# Tuning a nanobody against a mycobacterial acetyltransferase domain

The target was an acetyltransferase domain protein from Mycobacterium, and the sequence used may be only one domain of it. The binding site spanned a short helix, the acidic loops on either side of it, and neighbouring strands and loops rich in proline and leucine.

Target sequence: MAAGPNRLLPAPTAPQYPLDPYLGVLNGVPMSYWELYRADLDPLAQYYAARDHDAGVHLLLGPAECRGQRLAVDLLRAVCTWQLDADPRATRVVAEPDVDNTRSVRAFERAGFRRITDLDLPDKRAALMVRER

Starting nanobody (VHH, 122 residues): QVQLQESGGGLVQAGGSLRLSCAASGNISSDAVMGWYRQAPGKERELVAGITSNGRAYYADSVKGRFTISRDNAKNTVYLQMNSLKPEDTAVYYCAVRLGRSYYSRGSGIYWGQGTQVTVSS

In silico complex, binder last:
Amino acid sequence: MAAGPNRLLPAPTAPQYPLDPYLGVLNGVPMSYWELYRADLDPLAQYYAARDHDAGVHLLLGPAECRGQRLAVDLLRAVCTWQLDADPRATRVVAEPDVDNTRSVRAFERAGFRRITDLDLPDKRAALMVRER
Amino acid sequence: QVQLQESGGGLVQAGGSLRLSCAASGNISSDAVMGWYRQAPGKERELVAGITSNGRAYYADSVKGRFTISRDNAKNTVYLQMNSLKPEDTAVYYCAVRLGRSYYSRGSGIYWGQGTQVTVSS
Repeated sequence: MAAGPNRLLPAPTAPQYPLDPYLGVLNGVPMSYWELYRADLDPLAQYYAARDHDAGVHLLLGPAECRGQRLAVDLLRAVCTWQLDADPRATRVVAEPDVDNTRSVRAFERAGFRRITDLDLPDKRAALMVRER
Repeated sequence: QVQLQESGGGLVQAGGSLRLSCAASGNISSDAVMGWYRQAPGKERELVAGITSNGRAYYADSVKGRFTISRDNAKNTVYLQMNSLKPEDTAVYYCAVRLGRSYYSRGSGIYWGQGTQVTVSS
């Protein structure tokens, strides 16, 4: 991941294949939680027009200040670039924040995602957001 | 809250076949992905095959063409047909279920069986 004070570190969790957990850390302080995964191998794939090797990202922001959101957007841009570089077969990154989570939706938009449709998932309505390669 | 029971492992000669079964019980989402992983001594656990509830299957390159995954949604059971077995396939095979994110708020949403040993002799 990109060098500097703002970085992702592997989270200490049980094996989660095909999902990779990370902590977003600024100056040694955990500020966000990330899950990087193959969206085409996830239950999500049954709800949208999945492409083989779609990369997926989930982002949970810690107790929030405005600073935390801006830093999360910077990390999100770097993460998406890293995911696409790591898998040459991936053409895009997808995310599915709750439609009511306007802060997350805006963070994804600022990181270059477009909201292409909404999904009715079993327990929530989600904005399907995509960032192409 | 999800319980998995594997069966079908054992000892077989190279070139032989085995069929693994895994029955899942508990709160399993209709969109759950079911699959098989394996772990040989001294190696990392690796994905062998996975299958979505609508039948989309994925295979590790090392088993493509030899293994076939299938599932019976009515029984919440996943199967792995293992043909042309090689000594390199020797491992503990674990059934796994991955629930949709809407069905868990913490952790990975993945549940594991206890494992079944497959041993392929040369």

All structures and binding outcomes here were computed, and none was measured. Residues are numbered sequentially along each chain, not by an antibody scheme.

In the starting model, the binder's CDR1 lay against the target helix at P43, Q46 and Y47. CDR2 met target D40, L41, Q46 and D52, while CDR3 stretched from target Q16 to D123. Each mutant was built from, and compared with, the reference: the best design up to that point. Substitutions always refer to the binder.

## Y58E + R98Q + S102T

Y58E + R98Q + S102T made the binder less sticky toward the target in the prediction. In the reference, Y58 in CDR2 lay against target L41. In CDR3, R98 formed a salt bridge with target D42 and touched P18, L19 and P43, while S102 met target D123.

The mutant gave no reliable pose, so its contacts could not be read. Removing a positive charge and adding a negative one may have suited this acidic surface poorly, but no single substitution could be blamed. The reference was kept.

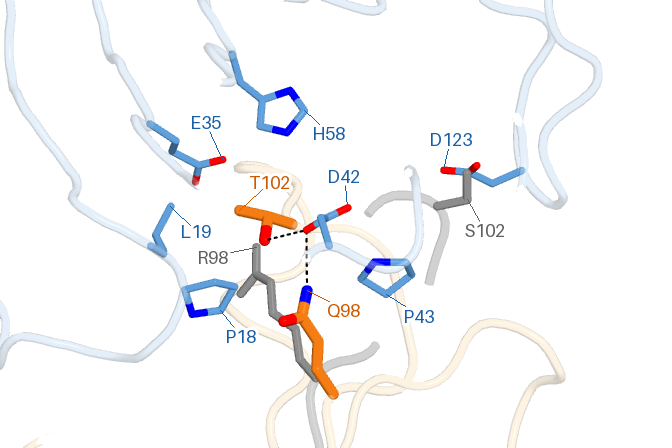
R98Q and S102T near target P18, D42, P43 and D123, with old side chains in gray, new ones in orange and target residues in blue. These views use one predicted model apiece and draw its polar contacts as dashes; the discussion ignores those that don't recur across predictions.

## Y58L + S102R

In the Y58L + S102R mutant, the binder's modelled hold on the target was stronger. Where the tyrosine had touched only target L41, L58 also reached D40 and D52, and the binder's framework L47 joined it against L41. R102 kept the serine's contact with target D123 and added P122.

The smaller, branched leucine may have fitted more closely around L41, and arginine offered reach and a positive charge near an aspartate. Their separate contributions were unknown. Both were carried into the new reference.

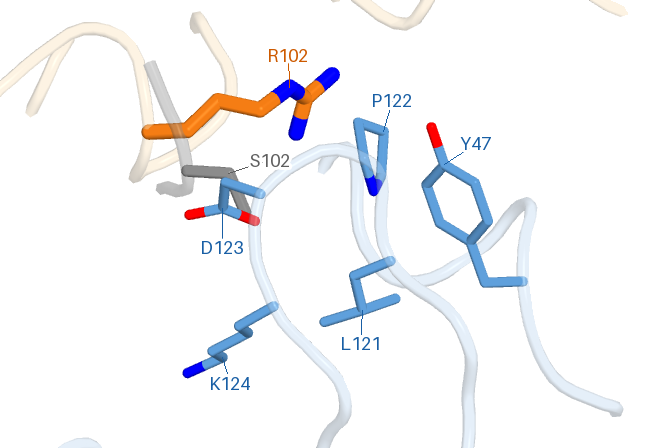
S102R beside target L121, P122, D123 and K124.

## G100I

The predicted binding outlook for G100I was negative. G100 in CDR3 had only grazed target P43, whereas isoleucine rested on P43, Y47, L121 and P122. Elsewhere, binder L58 lost its contact with target D52, and binder R98 no longer packed against L19 or D42.

Extra hydrophobic contact was therefore not enough. A side chain here may have displaced the loop or restricted a backbone that needed glycine's flexibility. Glycine stayed.

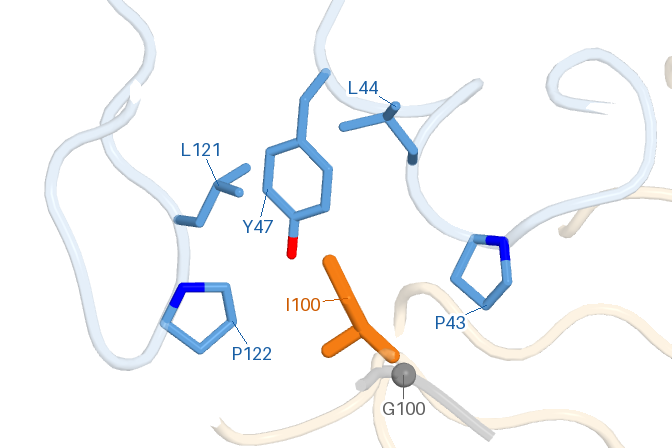
G100I among target P43, Y47, L121 and P122.

## L99Q + Y103L + R106P

Set against the reference, L99Q + Y103L + R106P was predicted to bind better. Of these CDR3 positions, 103 changed most. The tyrosine had no stable contact in the reference, but leucine settled against target Q16, L19 and P21, and its backbone hydrogen-bonded to E35. Position 99 only brushed target P43 and position 106 made no lasting contact, both before and after.

Binder R101 also gained packing on target L44, a backbone hydrogen bond to H58 and a salt bridge with E96, although R98 lost its packing on L19 and D42. Leucine plausibly suited the nonpolar L19/P21 patch, and proline may have stiffened the loop, but neither was tested alone. All three substitutions entered the reference.

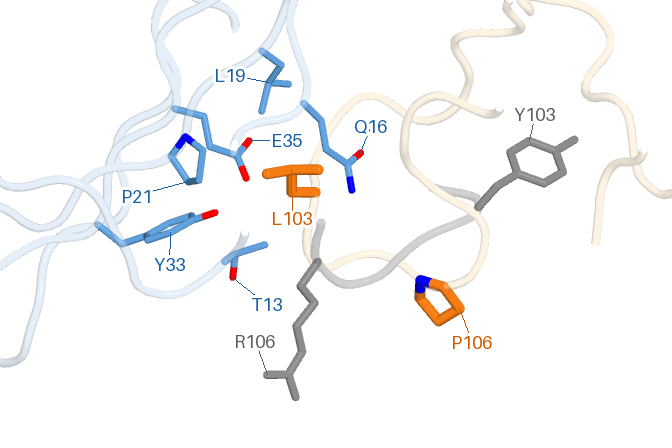
Y103L and R106P near target Q16, L19, P21 and E35, with the old binder laid onto the new pose.

## R56S

As a result of R56S, predicted affinity fell sharply. R56 in CDR2 had lain across target A50 and formed a salt bridge with D52. Serine, short and uncharged, kept no steady contact with the target.

Because this substitution came alone, it gave good evidence that the position mattered, most likely through arginine's reach and charge. R56 was retained.

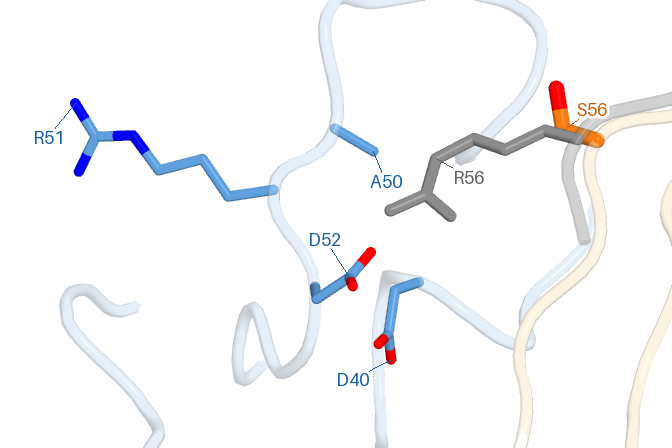
R56S near target D40, A50, R51 and D52.

## D31Y + L103S

D31Y + L103S left the binder far less sticky in the model. D31 in CDR1 had touched target P43 and Y47 and hydrogen-bonded to Y47. Tyrosine kept the packing, adding P122 and a backbone hydrogen bond to Q46, but lost the bond to Y47. S103 hydrogen-bonded to target E35 yet gave up the leucine's packing on Q16, L19 and P21.

Binder R98 also lost contact with target P43, and R101 with L44 and L121. The new polar contacts apparently could not offset these losses, whichever substitution was responsible. Neither was kept.

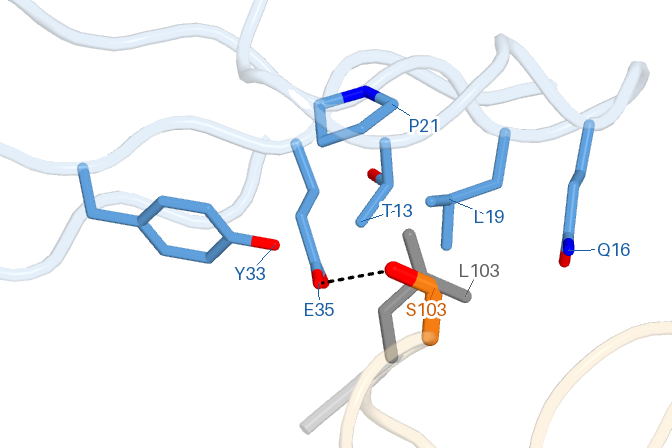
L103S near target Q16, L19, P21 and E35.

## S30L + R56Y

With S30L + R56Y, the predicted hold on the target was much weaker. S30 in CDR1 had only skimmed target Q46, while R56 had engaged A50 and D52. No dependable pose emerged for the mutant.

Tyrosine is large but cannot form a salt bridge, so the result agreed with R56S in suggesting a need for charge, although S30L may have contributed. The reference stood.

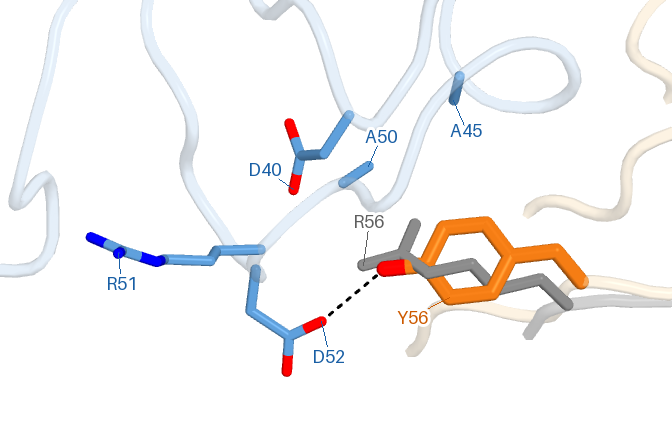
R56Y near target D40, A50 and D52.

## S53G

For S53G, the computed outlook was positive. S53 in CDR2 had hydrogen-bonded to target Q46, and glycine made that link through its backbone. Nearby, binder R56 gained a hydrogen bond to the backbone of target A50.

Removing the side chain may have let CDR2 settle closer to the helix and improved the seating of R56. This mutant became the reference.

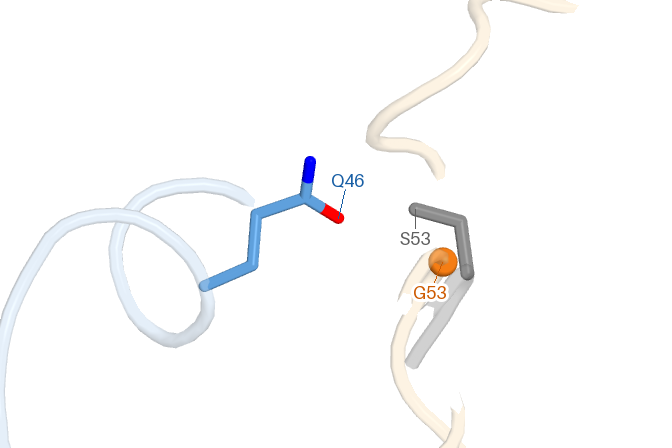
S53G beside target Q46.

## S30A + D31N

Compared with the reference, S30A + D31N showed inferior predicted binding. A30 lost the serine's faint contact with target Q46. N31 retained the aspartate's hydrogen bond to target Y47 and its packing on Q46, but no longer packed on P43 or Y47.

The hydrogen bond alone thus seemed insufficient, and the close fit against the helix may also have mattered. The two effects could not be separated, and both substitutions were dropped.

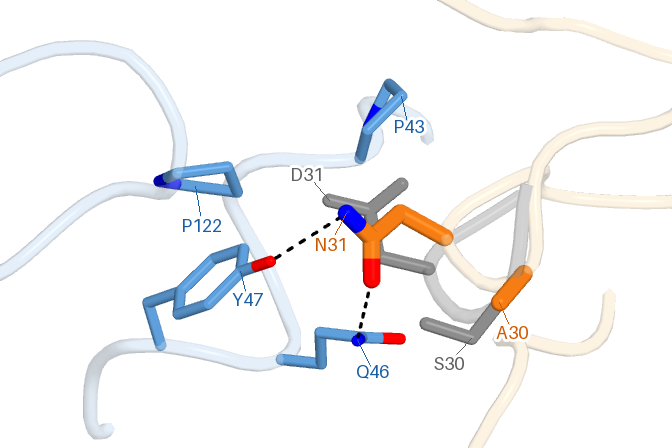
S30A and D31N near target P43, Q46 and Y47.

## G50A

Predicted affinity held about level with G50A. G50 in CDR2 had made no consistent contact, and the added methyl group only just reached target L41. Binder L103 picked up some packing on target E35.

There appeared to be room for a small side chain, but little to gain from it. The reference was unchanged.

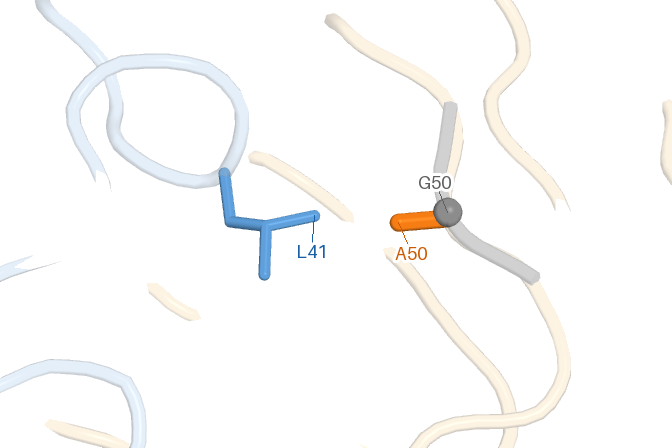
G50A beside target L41.

## D31F + L58Y + R102S

D31F + L58Y + R102S rendered the modelled binder much less sticky. F31 packed on target Q46 and Y47 and made a backbone hydrogen bond to Q46, but lost the aspartate's bond to Y47 and its contact with P43. Y58 touched only target L41, giving up D40 and D52. R102 had by now come to rest on target H58, near the like-charged K124, whereas serine hydrogen-bonded to E35.

Binder V33 also lost target L41, while I110 gained P18. The mutant reversed an earlier favorable pair and put another aromatic ring at 31, and either could have hurt. It was discarded.

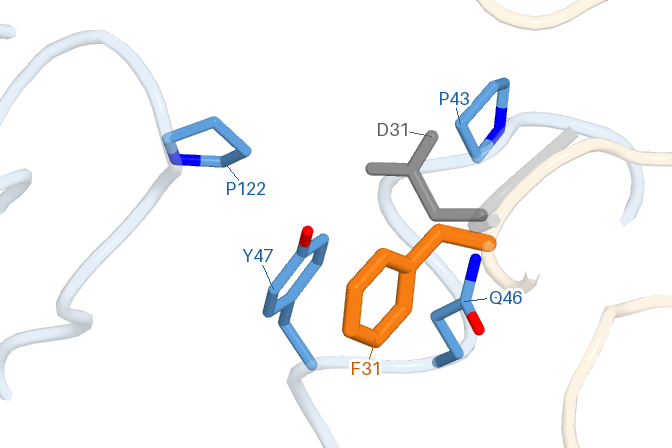
D31F near target P43, Q46 and Y47.

## I110M

In the I110M mutant, the computed hold was essentially unchanged. I110 in CDR3 had rested on target Q16, and methionine lay on Y17 and P18 instead.

One hydrophobic side chain seemed to trade its contact for another of similar value. Isoleucine remained.

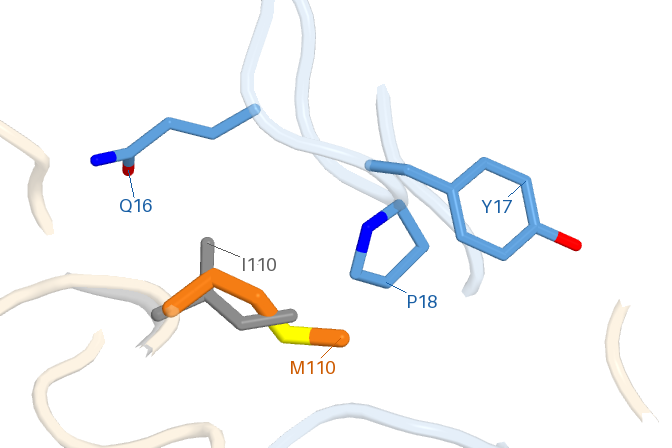
I110M near target Q16, Y17 and P18.

## Y104W

The predicted outlook for Y104W was neutral. Y104 in CDR3 had hydrogen-bonded to target T13 and packed on T13 and Y33. Tryptophan left T13 and covered Y33 and E35, while binder L103 gained target E35 and I110 gained P18.

The added packing may have balanced the lost hydrogen bond. The reference kept its tyrosine.

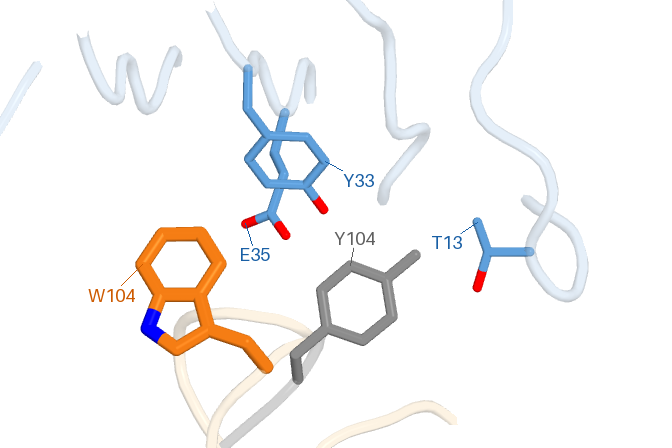
Y104W near target T13, Y33 and E35.

## R101K + R102N + L103D

Measured against the reference only in the model, R101K + R102N + L103D bound less well. R101 had formed salt bridges with target E96 and D123 and packed on L44 and L121. Lysine lost all of these, keeping the backbone hydrogen bond to target H58 and an unfavorable closeness to K124. N102 only grazed target E35 and H58, and D103 exchanged the leucine's contacts for a hydrogen bond to target Q16.

Lysine preserves charge but lacks arginine's broad guanidinium group, and aspartate is a poor match for a nonpolar patch. Either could explain the decline. None of the three was adopted.

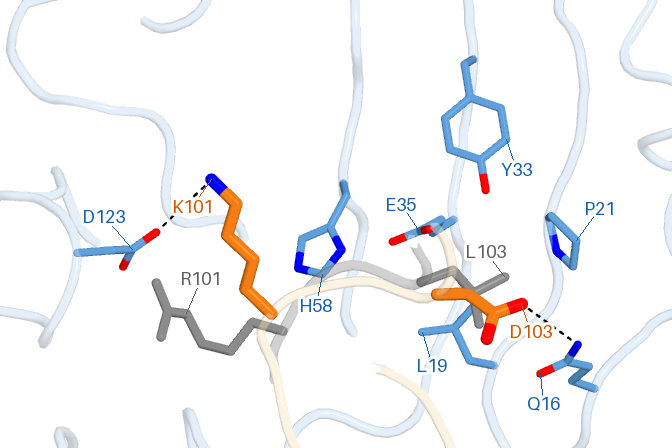
R101K and L103D near target Q16, L19, P21, H58 and D123.

## Y104H

After Y104H, predicted affinity stayed about the same. Histidine lost the tyrosine's contacts with target T13, but both packed on and hydrogen-bonded to target Y33.

Three different rings had now performed alike here, all touching Y33, which suggested that the bond to T13 was dispensable. The reference did not change.

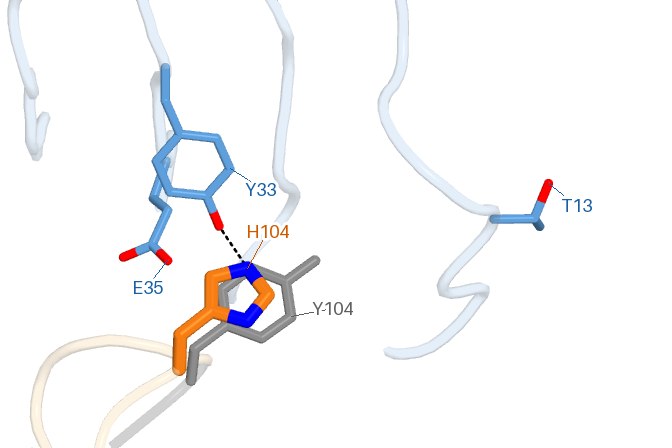
Y104H near target T13, Y33 and E35.

## R56A + L58H + R101K

R56A + L58H + R101K made the binder far less sticky in the prediction. A56 lost all of the arginine's contacts with target A50 and D52. Binder H58 still packed on target D40 and L41 and added hydrogen bonds to the D40 backbone and D52. K101 barely reached target D123, leaving neither salt bridge intact.

Binder L103 shifted from target L19 toward Y33, H58 and L60, and binder D31 lost Q46. Removing R56 might alone account for so large a drop, as R56S indicated, so the other substitutions could not be judged. The reference was retained.

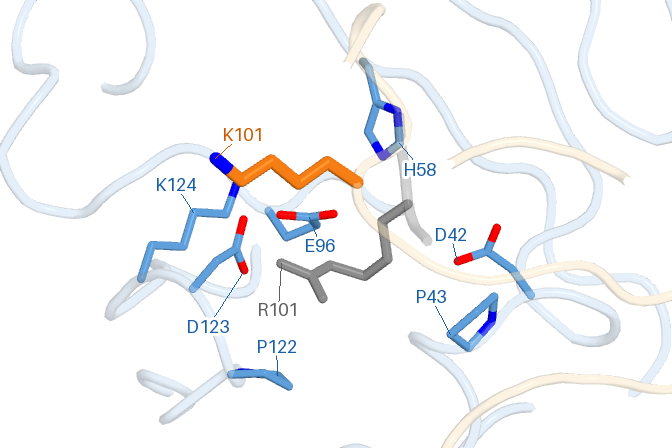
R101K near target H58, E96, D123 and K124.

## D31N + R98H + G100E

In the D31N + R98H + G100E mutant, the modelled hold was much weaker. N31 kept only its hydrogen bond to target Y47. H98 replaced the salt bridge to target D42 with a hydrogen bond and packed on P18, D42 and P43. E100 pressed on target P43 and P122, where glycine had only brushed D42 and P43.

Binder R101 lost its links to target H58, E96 and L121 and moved onto L19, while L103 gained target H58 and L60. As with G100I, filling position 100 may have disturbed CDR3, this time adding negative charge near acidic residues, but the cause was not isolated. The mutant was set aside.

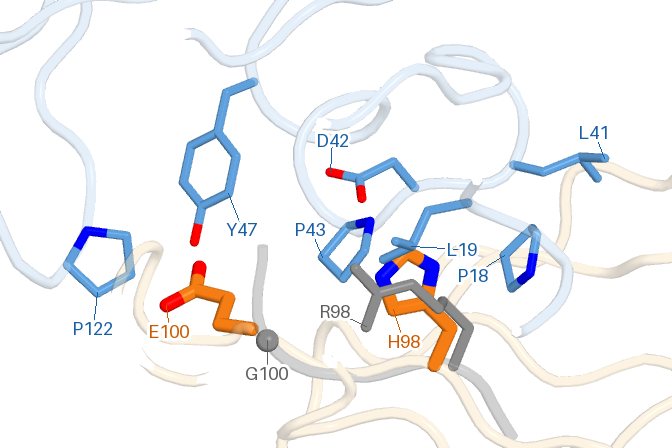
R98H and G100E near target P18, D42, P43 and P122.

## The final design

The best design overall was the S53G mutant, carrying S53G + Y58L + L99Q + Y103L + S102R + R106P relative to the start. It was predicted to bind far better than the starting nanobody, with moderate confidence in the modelled interface.

Final sequence: QVQLQESGGGLVQAGGSLRLSCAASGNISSDAVMGWYRQAPGKERELVAGITGNGRALYADSVKGRFTISRDNAKNTVYLQMNSLKPEDTAVYYCAVRQGRRLYSPGSGIYWGQGTQVTVSS

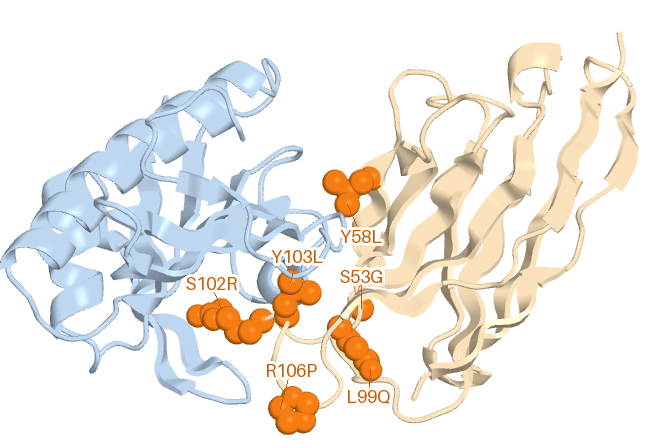
The whole final complex, with the target in pale blue, the binder in pale orange and the side chains that differ from the start as orange spheres.

## What the predictions favored for this target

The predictions favored arginines facing the target's acidic residues. The clearest case was binder R56 against target D52. Binder R98 against D42, and R101 against E96 and D123, fitted the same pattern, though they were replaced only in combinations.

Between these charged anchors, the better models placed leucine at binder 58 against target L41 and at binder 103 against L19 and P21, each introduced alongside other changes, including R102. Along the target helix, they favored aspartate at binder 31, fitted against P43, Q46 and Y47, and glycine at 53 and 100. Binder 104 accepted several aromatic rings against target Y33, 110 accepted isoleucine or methionine, and 50 tolerated alanine.

The changes to avoid, by these predictions, were removing the anchoring arginines, putting bulk at 100, placing aromatic rings at 31 and making 103 polar. Added contacts did not reliably help when the established ones were disturbed.